# Designing a minibinder against a DUF1059 domain-containing protein

The target is a DUF1059 domain-containing protein from the Parcubacteria group.

Target sequence: MSENKELKEAFKLTCHDVGVDCDVEFIGKDFEEIMKKASVHAAAEHNLPIIPPNIMKKCALALRGIYLDENGNEVKK

Starting binder: MNDDDVLLRKIEIFKDILEEKVDRKTGKNEKIKKKIKDYIDQWIEVLEDIAEELKKRGEDPEKLVLSLLEIVIEEVDKYYDKLSKQ

This is the structural model for those sequences.
Amino acid sequence: MSENKELKEAFKLTCHDVGVDCDVEFIGKDFEEIMKKASVHAAAEHNLPIIPPNIMKKCALALRGIYLDENGNEVKK
Amino acid sequence: MNDDDVLLRKIEIFKDILEEKVDRKTGKNEKIKKKIKDYIDQWIEVLEDIAEELKKRGEDPEKLVLSLLEIVIEEVDKYYDKLSKQ
């Protein structure tokens, strides 16, 4: 029996995934939720209140599925 | 049967609708109009690039690309607001 019996699917994006030297990570149920979080962060920490289309492309193509446990922690498969 | 051609057609229709909205909003301000249309062109290219790359990976691009259309609307509105305050 696996310890991941009630794992929840989610998605993950990081600043490093798009070439930004920043350790911040974004987790959400889908791309839209992640981009809401990432937009706030980019405006506040990277002075990007308006997302360049080429950056959005990198975000969309770097998005990856992950699994979360009941506490919301990423579980490595 | 080519689902990518259908999606690309949806993206083209989206571009046309968005540009019509921009034409109405900008009226006589041709400088702002051109800047926003150039921004829209960049977004359309990105949407098409994402669709093609996901297809190469064996993934269905439709859900992700369609969710991006809503984001593009918001980003274009923010860009218009920024330019209108100059």

All structures and outcomes here are model predictions, plausible but untested by experiment.

## The binder's third helix

Trial 1 combined Leu68Phe and Glu75Lys in the binder and gave a predicted loss. Phe68 kept leucine's contacts with target Phe31 and Met56 and added Ala60. Lys75, however, gave up the glutamate's hydrogen bond to the backbone of target Ile51. A carboxylate can accept a bond from a backbone NH, which lysine's amine cannot.

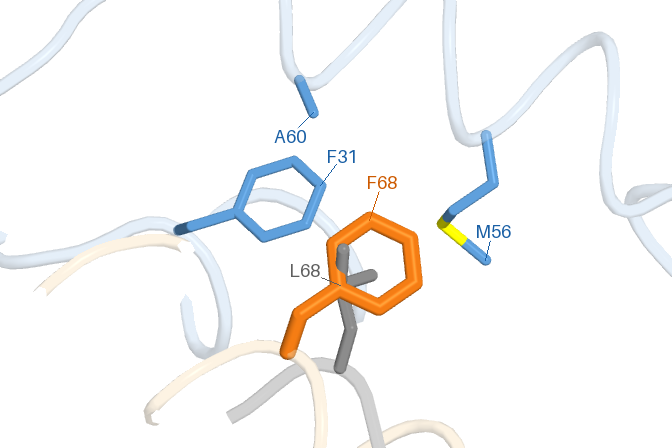
Leu68Phe near target Phe31, Met56 and Ala60, with the old side chain gray, the new one orange and target residues blue. In every panel, a dashed line is a polar contact in that particular model; some don't hold up in repeat predictions, and the text doesn't count them.

Trial 2 paired Leu68Phe with Lys78Glu, and the modelled interaction got weaker. The ring again reached target Ala60, but Glu78 lost lysine's hydrogen bond to the backbone of target Pro49, probably because a carboxylate cannot donate to a carbonyl. The shared phenylalanine may also have contributed to both losses.

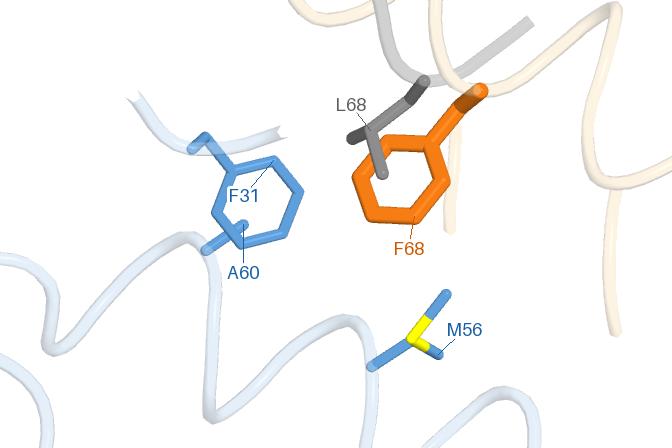
Leu68Phe beside target Phe31, Met56 and Ala60.

In trial 3, Gln42Asp and Ser67Lys left the prediction essentially unchanged. Asp42, in helix 2, still touched target Pro53, while Lys67 formed a salt bridge with target Glu32. Exposed salt bridges often add little, since water already solvates their charges well. The starting binder remained the running best.

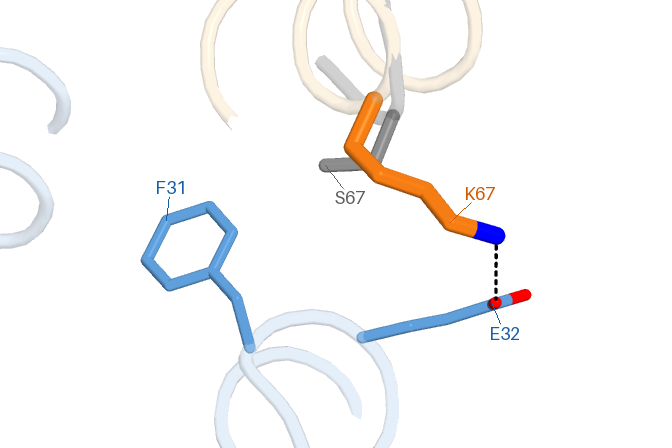
Ser67Lys with target Phe31 and Glu32.

## Helix 2 and the surface around target Pro53

Trial 4, Trp43Tyr with Ile50Val, was computed to be favorable and became the running best. Tyr43 preserved tryptophan's contacts with target Pro53 and Met56 and added a hydrogen bond to the Ile51 backbone, while binder Tyr39 lost its own bond there. The smaller Val50 left target Lys57 but stayed against Ala60 and Leu61. Helix 3 also gained contacts, so the pair may have let the binder seat more closely.

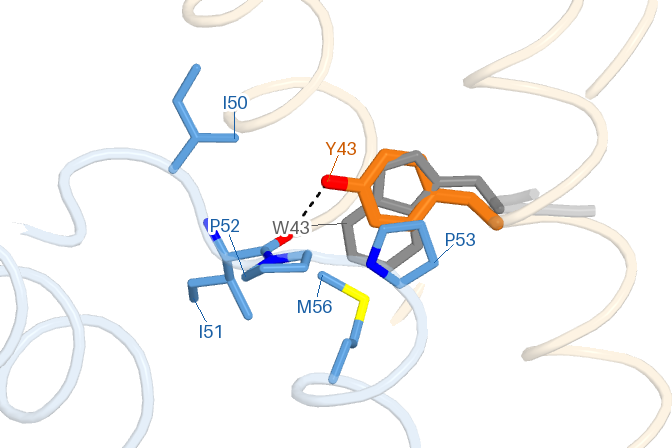
Trp43Tyr beside target Ile50 through Pro53 and Met56.

Asp5Glu and Val46Ala, in trial 5, made no appreciable predicted difference and were not kept. Binder position 5, in helix 1, had no stable target contact either way. Ala46 retained target Pro53 and lost Lys57, but binder Val50 picked up that lysine, perhaps compensating.

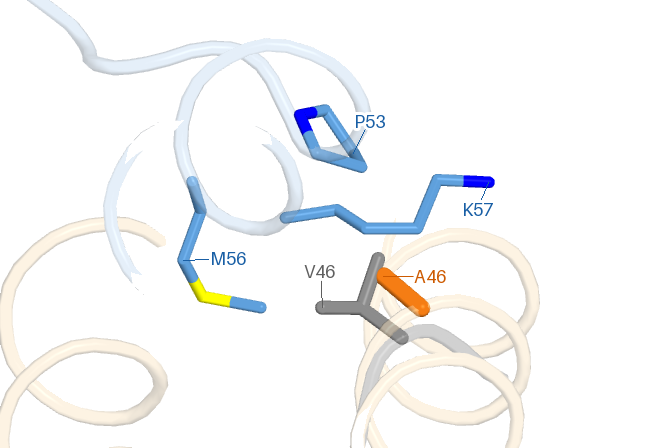
Val46Ala near target Pro53, Met56 and Lys57.

Trial 6 introduced Tyr43Glu and Lys78Phe, for a large predicted loss. Glu43 still met target Pro53 but lost Met56 and the bond to Ile51. Phe78 lay against target Pro49 and Ile50 without lysine's backbone bond. Those missing bonds and a charge beside a nonpolar surface were all plausible costs.

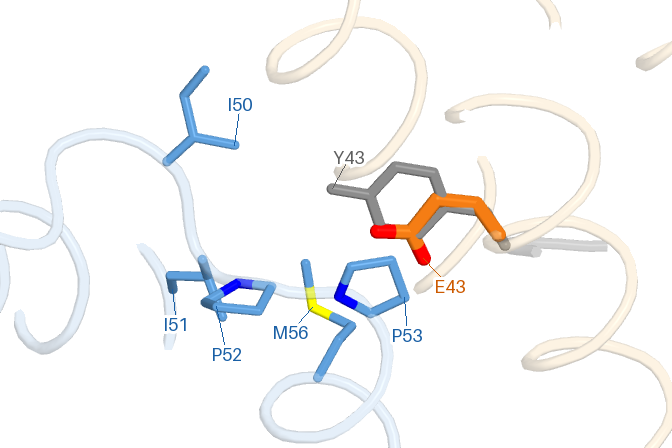
Tyr43Glu facing target Ile50 through Pro53 and Met56.

## The target's Pro49 to Pro52 loop and its surroundings

With Arg57Tyr and Glu75Asp in trial 7, the modelled interaction became much weaker. At the end of helix 2, Tyr57 traded arginine's bond to the backbone of target Leu61 for one to Leu63, and touched Phe11. Asp75 still bonded to target Ile51. Binder Val50 and Leu64 lost target Leu61 and Ala60, respectively, suggesting that the new contacts came with poorer central packing.

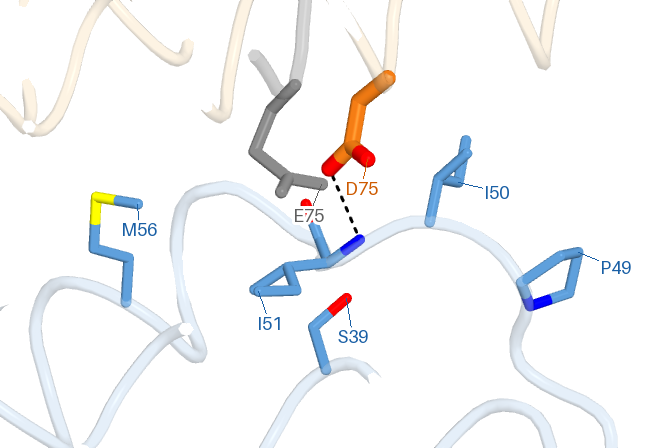
Glu75Asp with target Ser39, Pro49, Ile50, Ile51 and Met56.

Trial 8, Tyr43Leu plus Val72Trp, was computed to be unfavorable. Leu43 kept only target Pro53, losing Met56 and the Ile51 bond. Trp72 touched target Met56 as valine had, while binder Glu75 lost hold of Ile51, possibly displaced by the bulky indole.

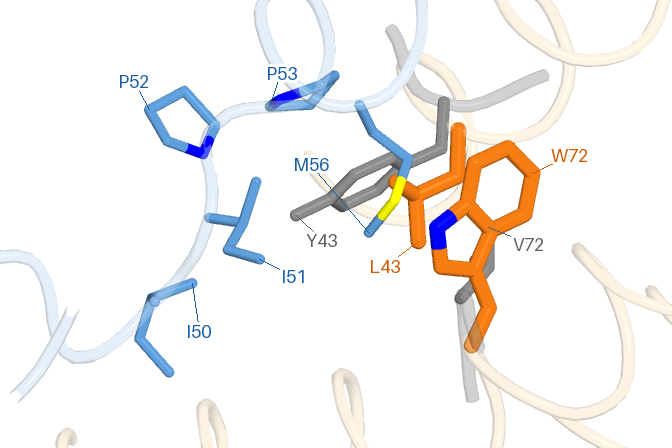
Tyr43Leu and Val72Trp around target Ile51, Pro53 and Met56.

A predicted loss followed Ile71Leu and Glu75Asp in trial 9. Leu71 matched isoleucine's contacts with target Phe31, Met35 and Met56, but Asp75 only grazed Ile51, and binder Lys78 lost its bond to target Pro49. Aspartate had reached the loop in trial 7, so its shorter side chain seemed to make the bond unreliable rather than impossible.

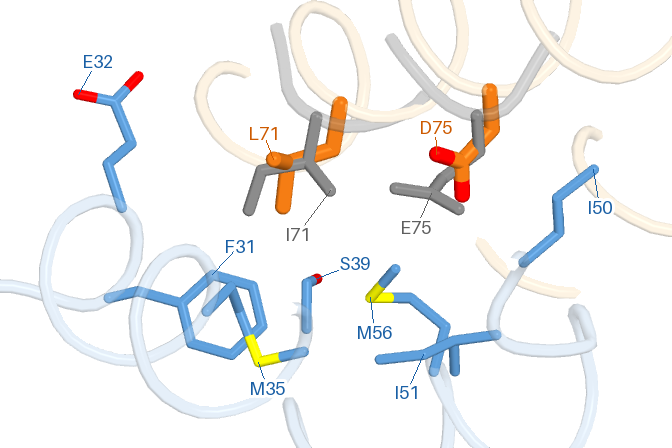
Ile71Leu and Glu75Asp near target Phe31, Met35, Ile51 and Met56.

Trial 10 brought Tyr43Lys and Leu68Met, and the modelled interaction weakened. Both new residues reproduced their predecessors' contacts, including the bond from position 43 to target Ile51, so those contacts did not explain the result. Elsewhere, binder Lys78 let go of the target loop. A flexible, charged chain may have been a poor substitute for a ring.

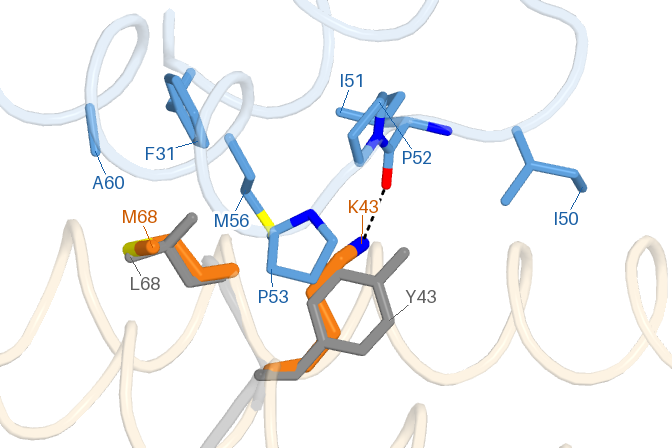
Tyr43Lys and Leu68Met with target Phe31, Ile51, Pro53, Met56 and Ala60.

## The nonpolar face around target Phe31 and Ala60

In trial 11, Asp49Thr and Val50Ala were computed to be strongly unfavorable. Thr49 still touched target Lys57 but could not replace aspartate's salt bridge, and Ala50 hardly reached target Ala60 and Leu61. Charge pairing and hydrophobic contact were lost together, so their costs could not be separated.

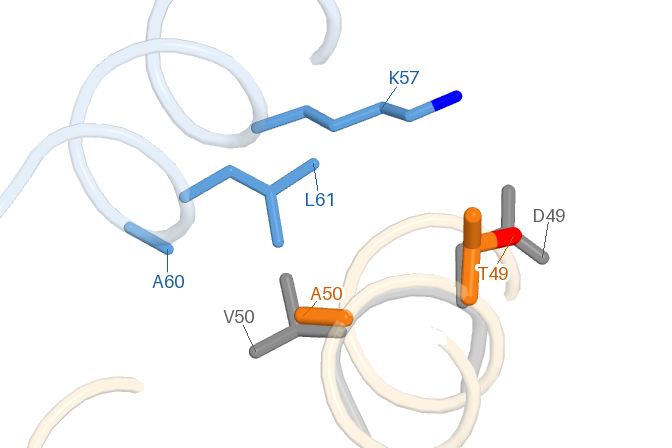
Asp49Thr and Val50Ala opposite target Lys57, Ala60 and Leu61.

Trial 12 tested Leu64Asn with Tyr79Lys and produced a large predicted loss. Lys79 maintained contact with target Ile50. Asn64, near the start of helix 3, kept target Phe31 but lost Ala60, and binder Leu68 and Ile71 also shed contacts. A polar amide was probably a poor fit for this greasy patch.

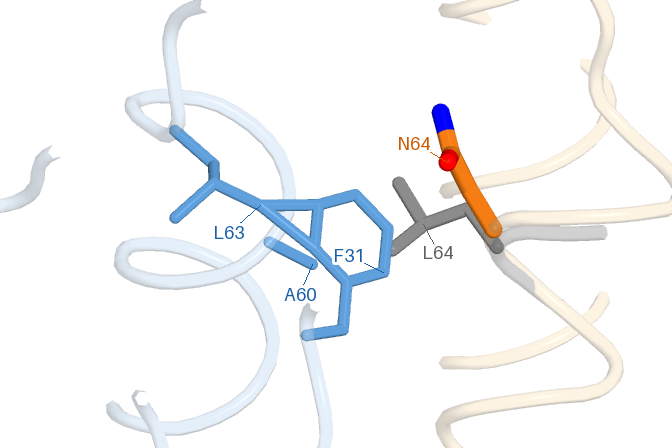
Leu64Asn beside target Phe31, Ala60 and Leu63.

Leu64Thr and Glu75Lys made the modelled interaction far weaker in trial 13. No reliable bound arrangement emerged, so new contacts could not be assigned. The substitutions removed the leucine that had covered target Phe31 and Ala60 and the glutamate that had held Ile51, possibly loosening helix 3 at separate points.

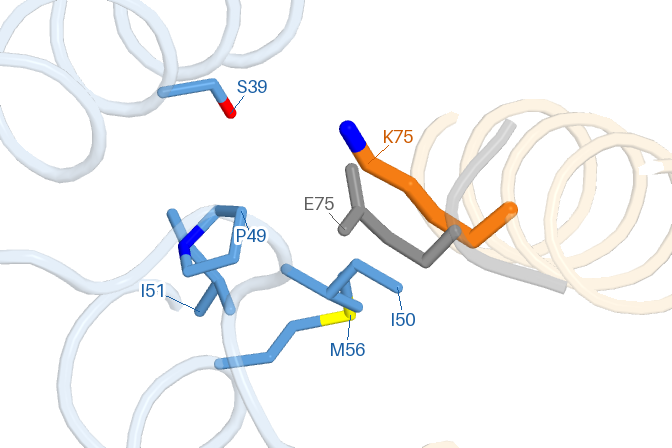
Glu75Lys with target Ser39, Pro49, Ile50, Ile51 and Met56.

Trial 14 combined Leu68Met with Ile71Ala for a predicted gain, and both joined the running best. Met68 covered target Phe31, Met56 and Ala60 as leucine had. Ala71 gave up Met56 but kept Phe31 and Met35, and binder Ser67 now hydrogen-bonded to the backbone of target Phe31 and Glu32. Less bulk at 71 may have let the helix approach more closely. Met68 had also appeared in trial 10's loss, so any benefit from it depended on context.

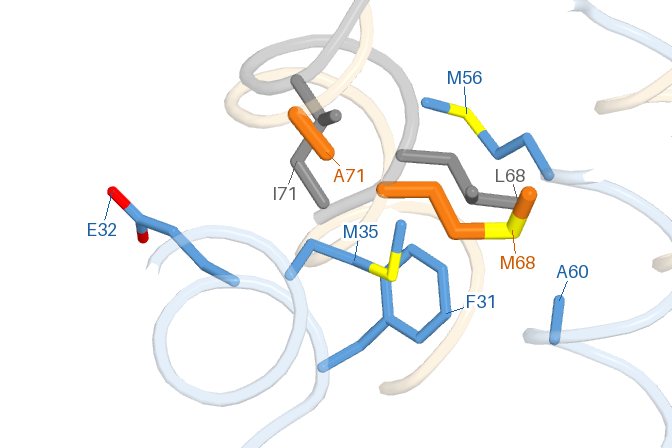
Leu68Met and Ile71Ala against target Phe31, Glu32, Met35, Met56 and Ala60.

Met68Gly with Lys78Gln, in trial 15, was computed to be unfavorable. Gly68 barely reached target Phe31, and Gln78 lost the bond to target Pro49. Glycine probably left a gap on the nonpolar face, and it also tends to destabilize helices.

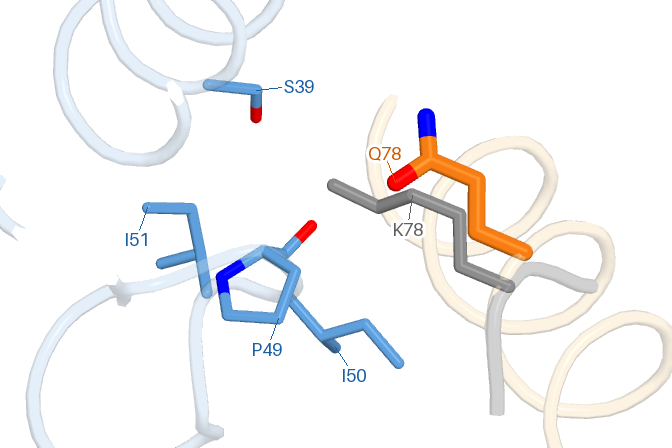
Lys78Gln near target Ser39, Pro49, Ile50 and Ile51.

## Target Ile51 and the interface edges

Trial 16, Tyr43Phe and Leu54Met, came out about level in the model and was not carried forward. Phe43 retained target Pro53 and Met56 but lost Pro52 and the Ile51 bond, which binder Tyr39 took over. Met54 lost only a marginal contact with target Leu61. The ring at 43 thus appeared more important than its hydroxyl.

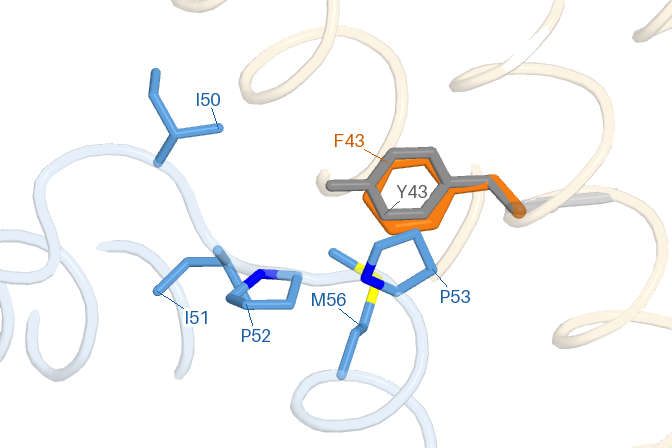
Tyr43Phe beside target Ile50 through Pro53 and Met56.

Trial 17 paired Leu64Ala with Glu75His, and the predicted loss was large. Ala64 no longer reached target Phe31 or Ala60, and binder Ser67 lost its backbone bonds nearby. His75 kept the bond that Glu75 had by then formed to target Ser39, but not the one to Ile51. Extra histidine contacts with target Ile50 and Met56 evidently did not compensate.

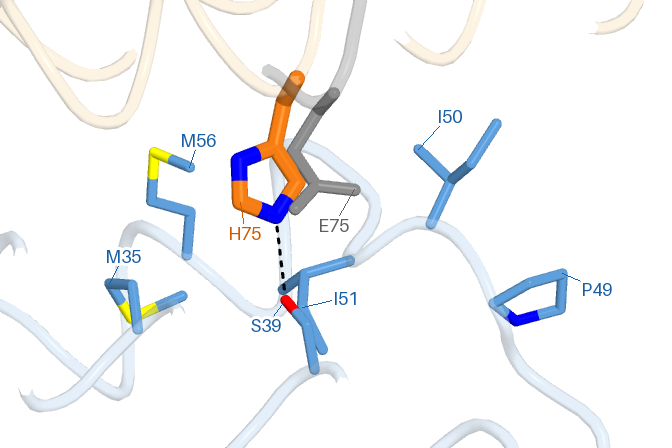
Glu75His among target Met35, Ser39, Ile50, Ile51 and Met56.

The modelled interaction got weaker with Ser67Met and Glu75Val in trial 18. Met67 exchanged serine's backbone bonds for contact with target Phe11 and Asp30. Val75 touched target Ile50 and Met56 but could not bond to Ser39 or Ile51. Nonpolar contact apparently could not replace these polar links.

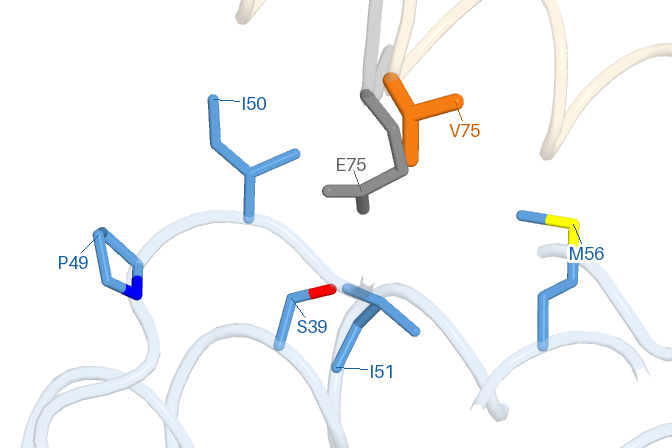
Glu75Val near target Ser39, Ile50, Ile51 and Met56.

Gln42Arg and Glu74Ala were predicted to be neutral in trial 19 and were not kept. Arg42 touched target Pro53 as glutamine and aspartate had, suggesting that charge mattered little there. Binder position 74 had no stable target contact before or after.

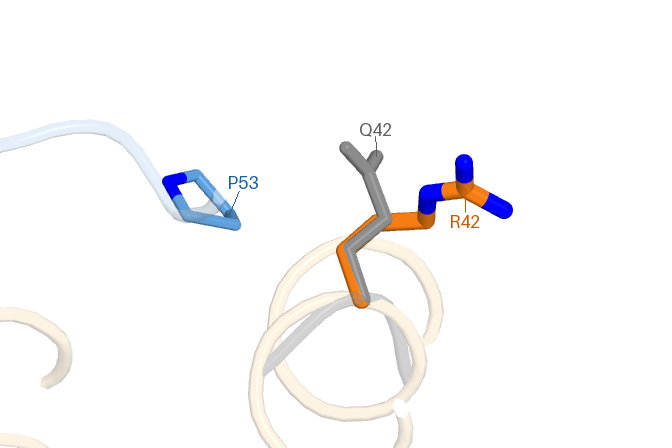
Gln42Arg next to target Pro53.

## The complete interface

The overall best was the trial 14 design, carrying Trp43Tyr, Ile50Val, Leu68Met and Ile71Ala. It showed a large predicted gain over the start, with a confidently modelled interface.

Final binder: MNDDDVLLRKIEIFKDILEEKVDRKTGKNEKIKKKIKDYIDQYIEVLEDVAEELKKRGEDPEKLVLSMLEAVIEEVDKYYDKLSKQ

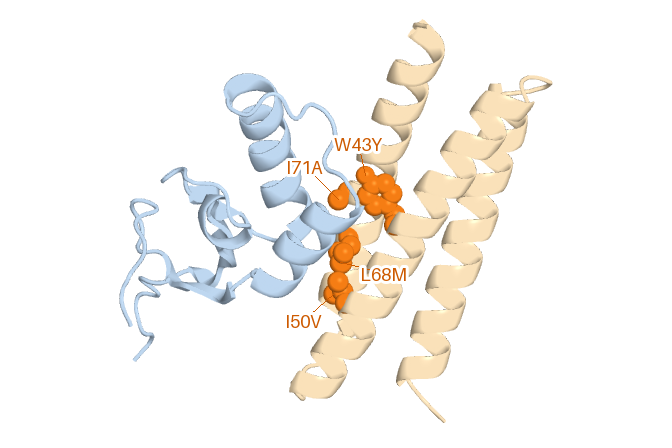
The final complex, with the target pale blue, the binder pale orange and side chains that differ from the start as orange spheres.

Substitutions always came in pairs, so preferences at single positions remain inferences. The predictions favored hydrophobic cover for target Phe31, Met56, Ala60 and Leu61, supplied by binder Val50, Leu64 and Met68, with a small alanine at 71. Every design replacing Leu64 with something smaller or more polar suffered a large predicted loss. Against target Pro53 and Met56, binder position 43 did best with an aromatic ring, whether tyrosine or phenylalanine.

Around that core, the model favored binder Glu75 bonding to target Ser39 and Ile51, Lys78 and Arg57 bonding to the backbone at target Pro49 and Leu61, and Asp49 pairing with target Lys57. Binder Ser67 added backbone bonds at target Phe31 and Glu32, though lysine had been tolerated there earlier. Positions 5, 42, 46, 54 and 74 accepted the changes tried.

The predictions argued against replacing binder Glu75 or Lys78, putting a charged or aliphatic residue at 43, placing phenylalanine or glycine at 68, or shrinking position 50 to alanine while giving up the neighboring salt bridge.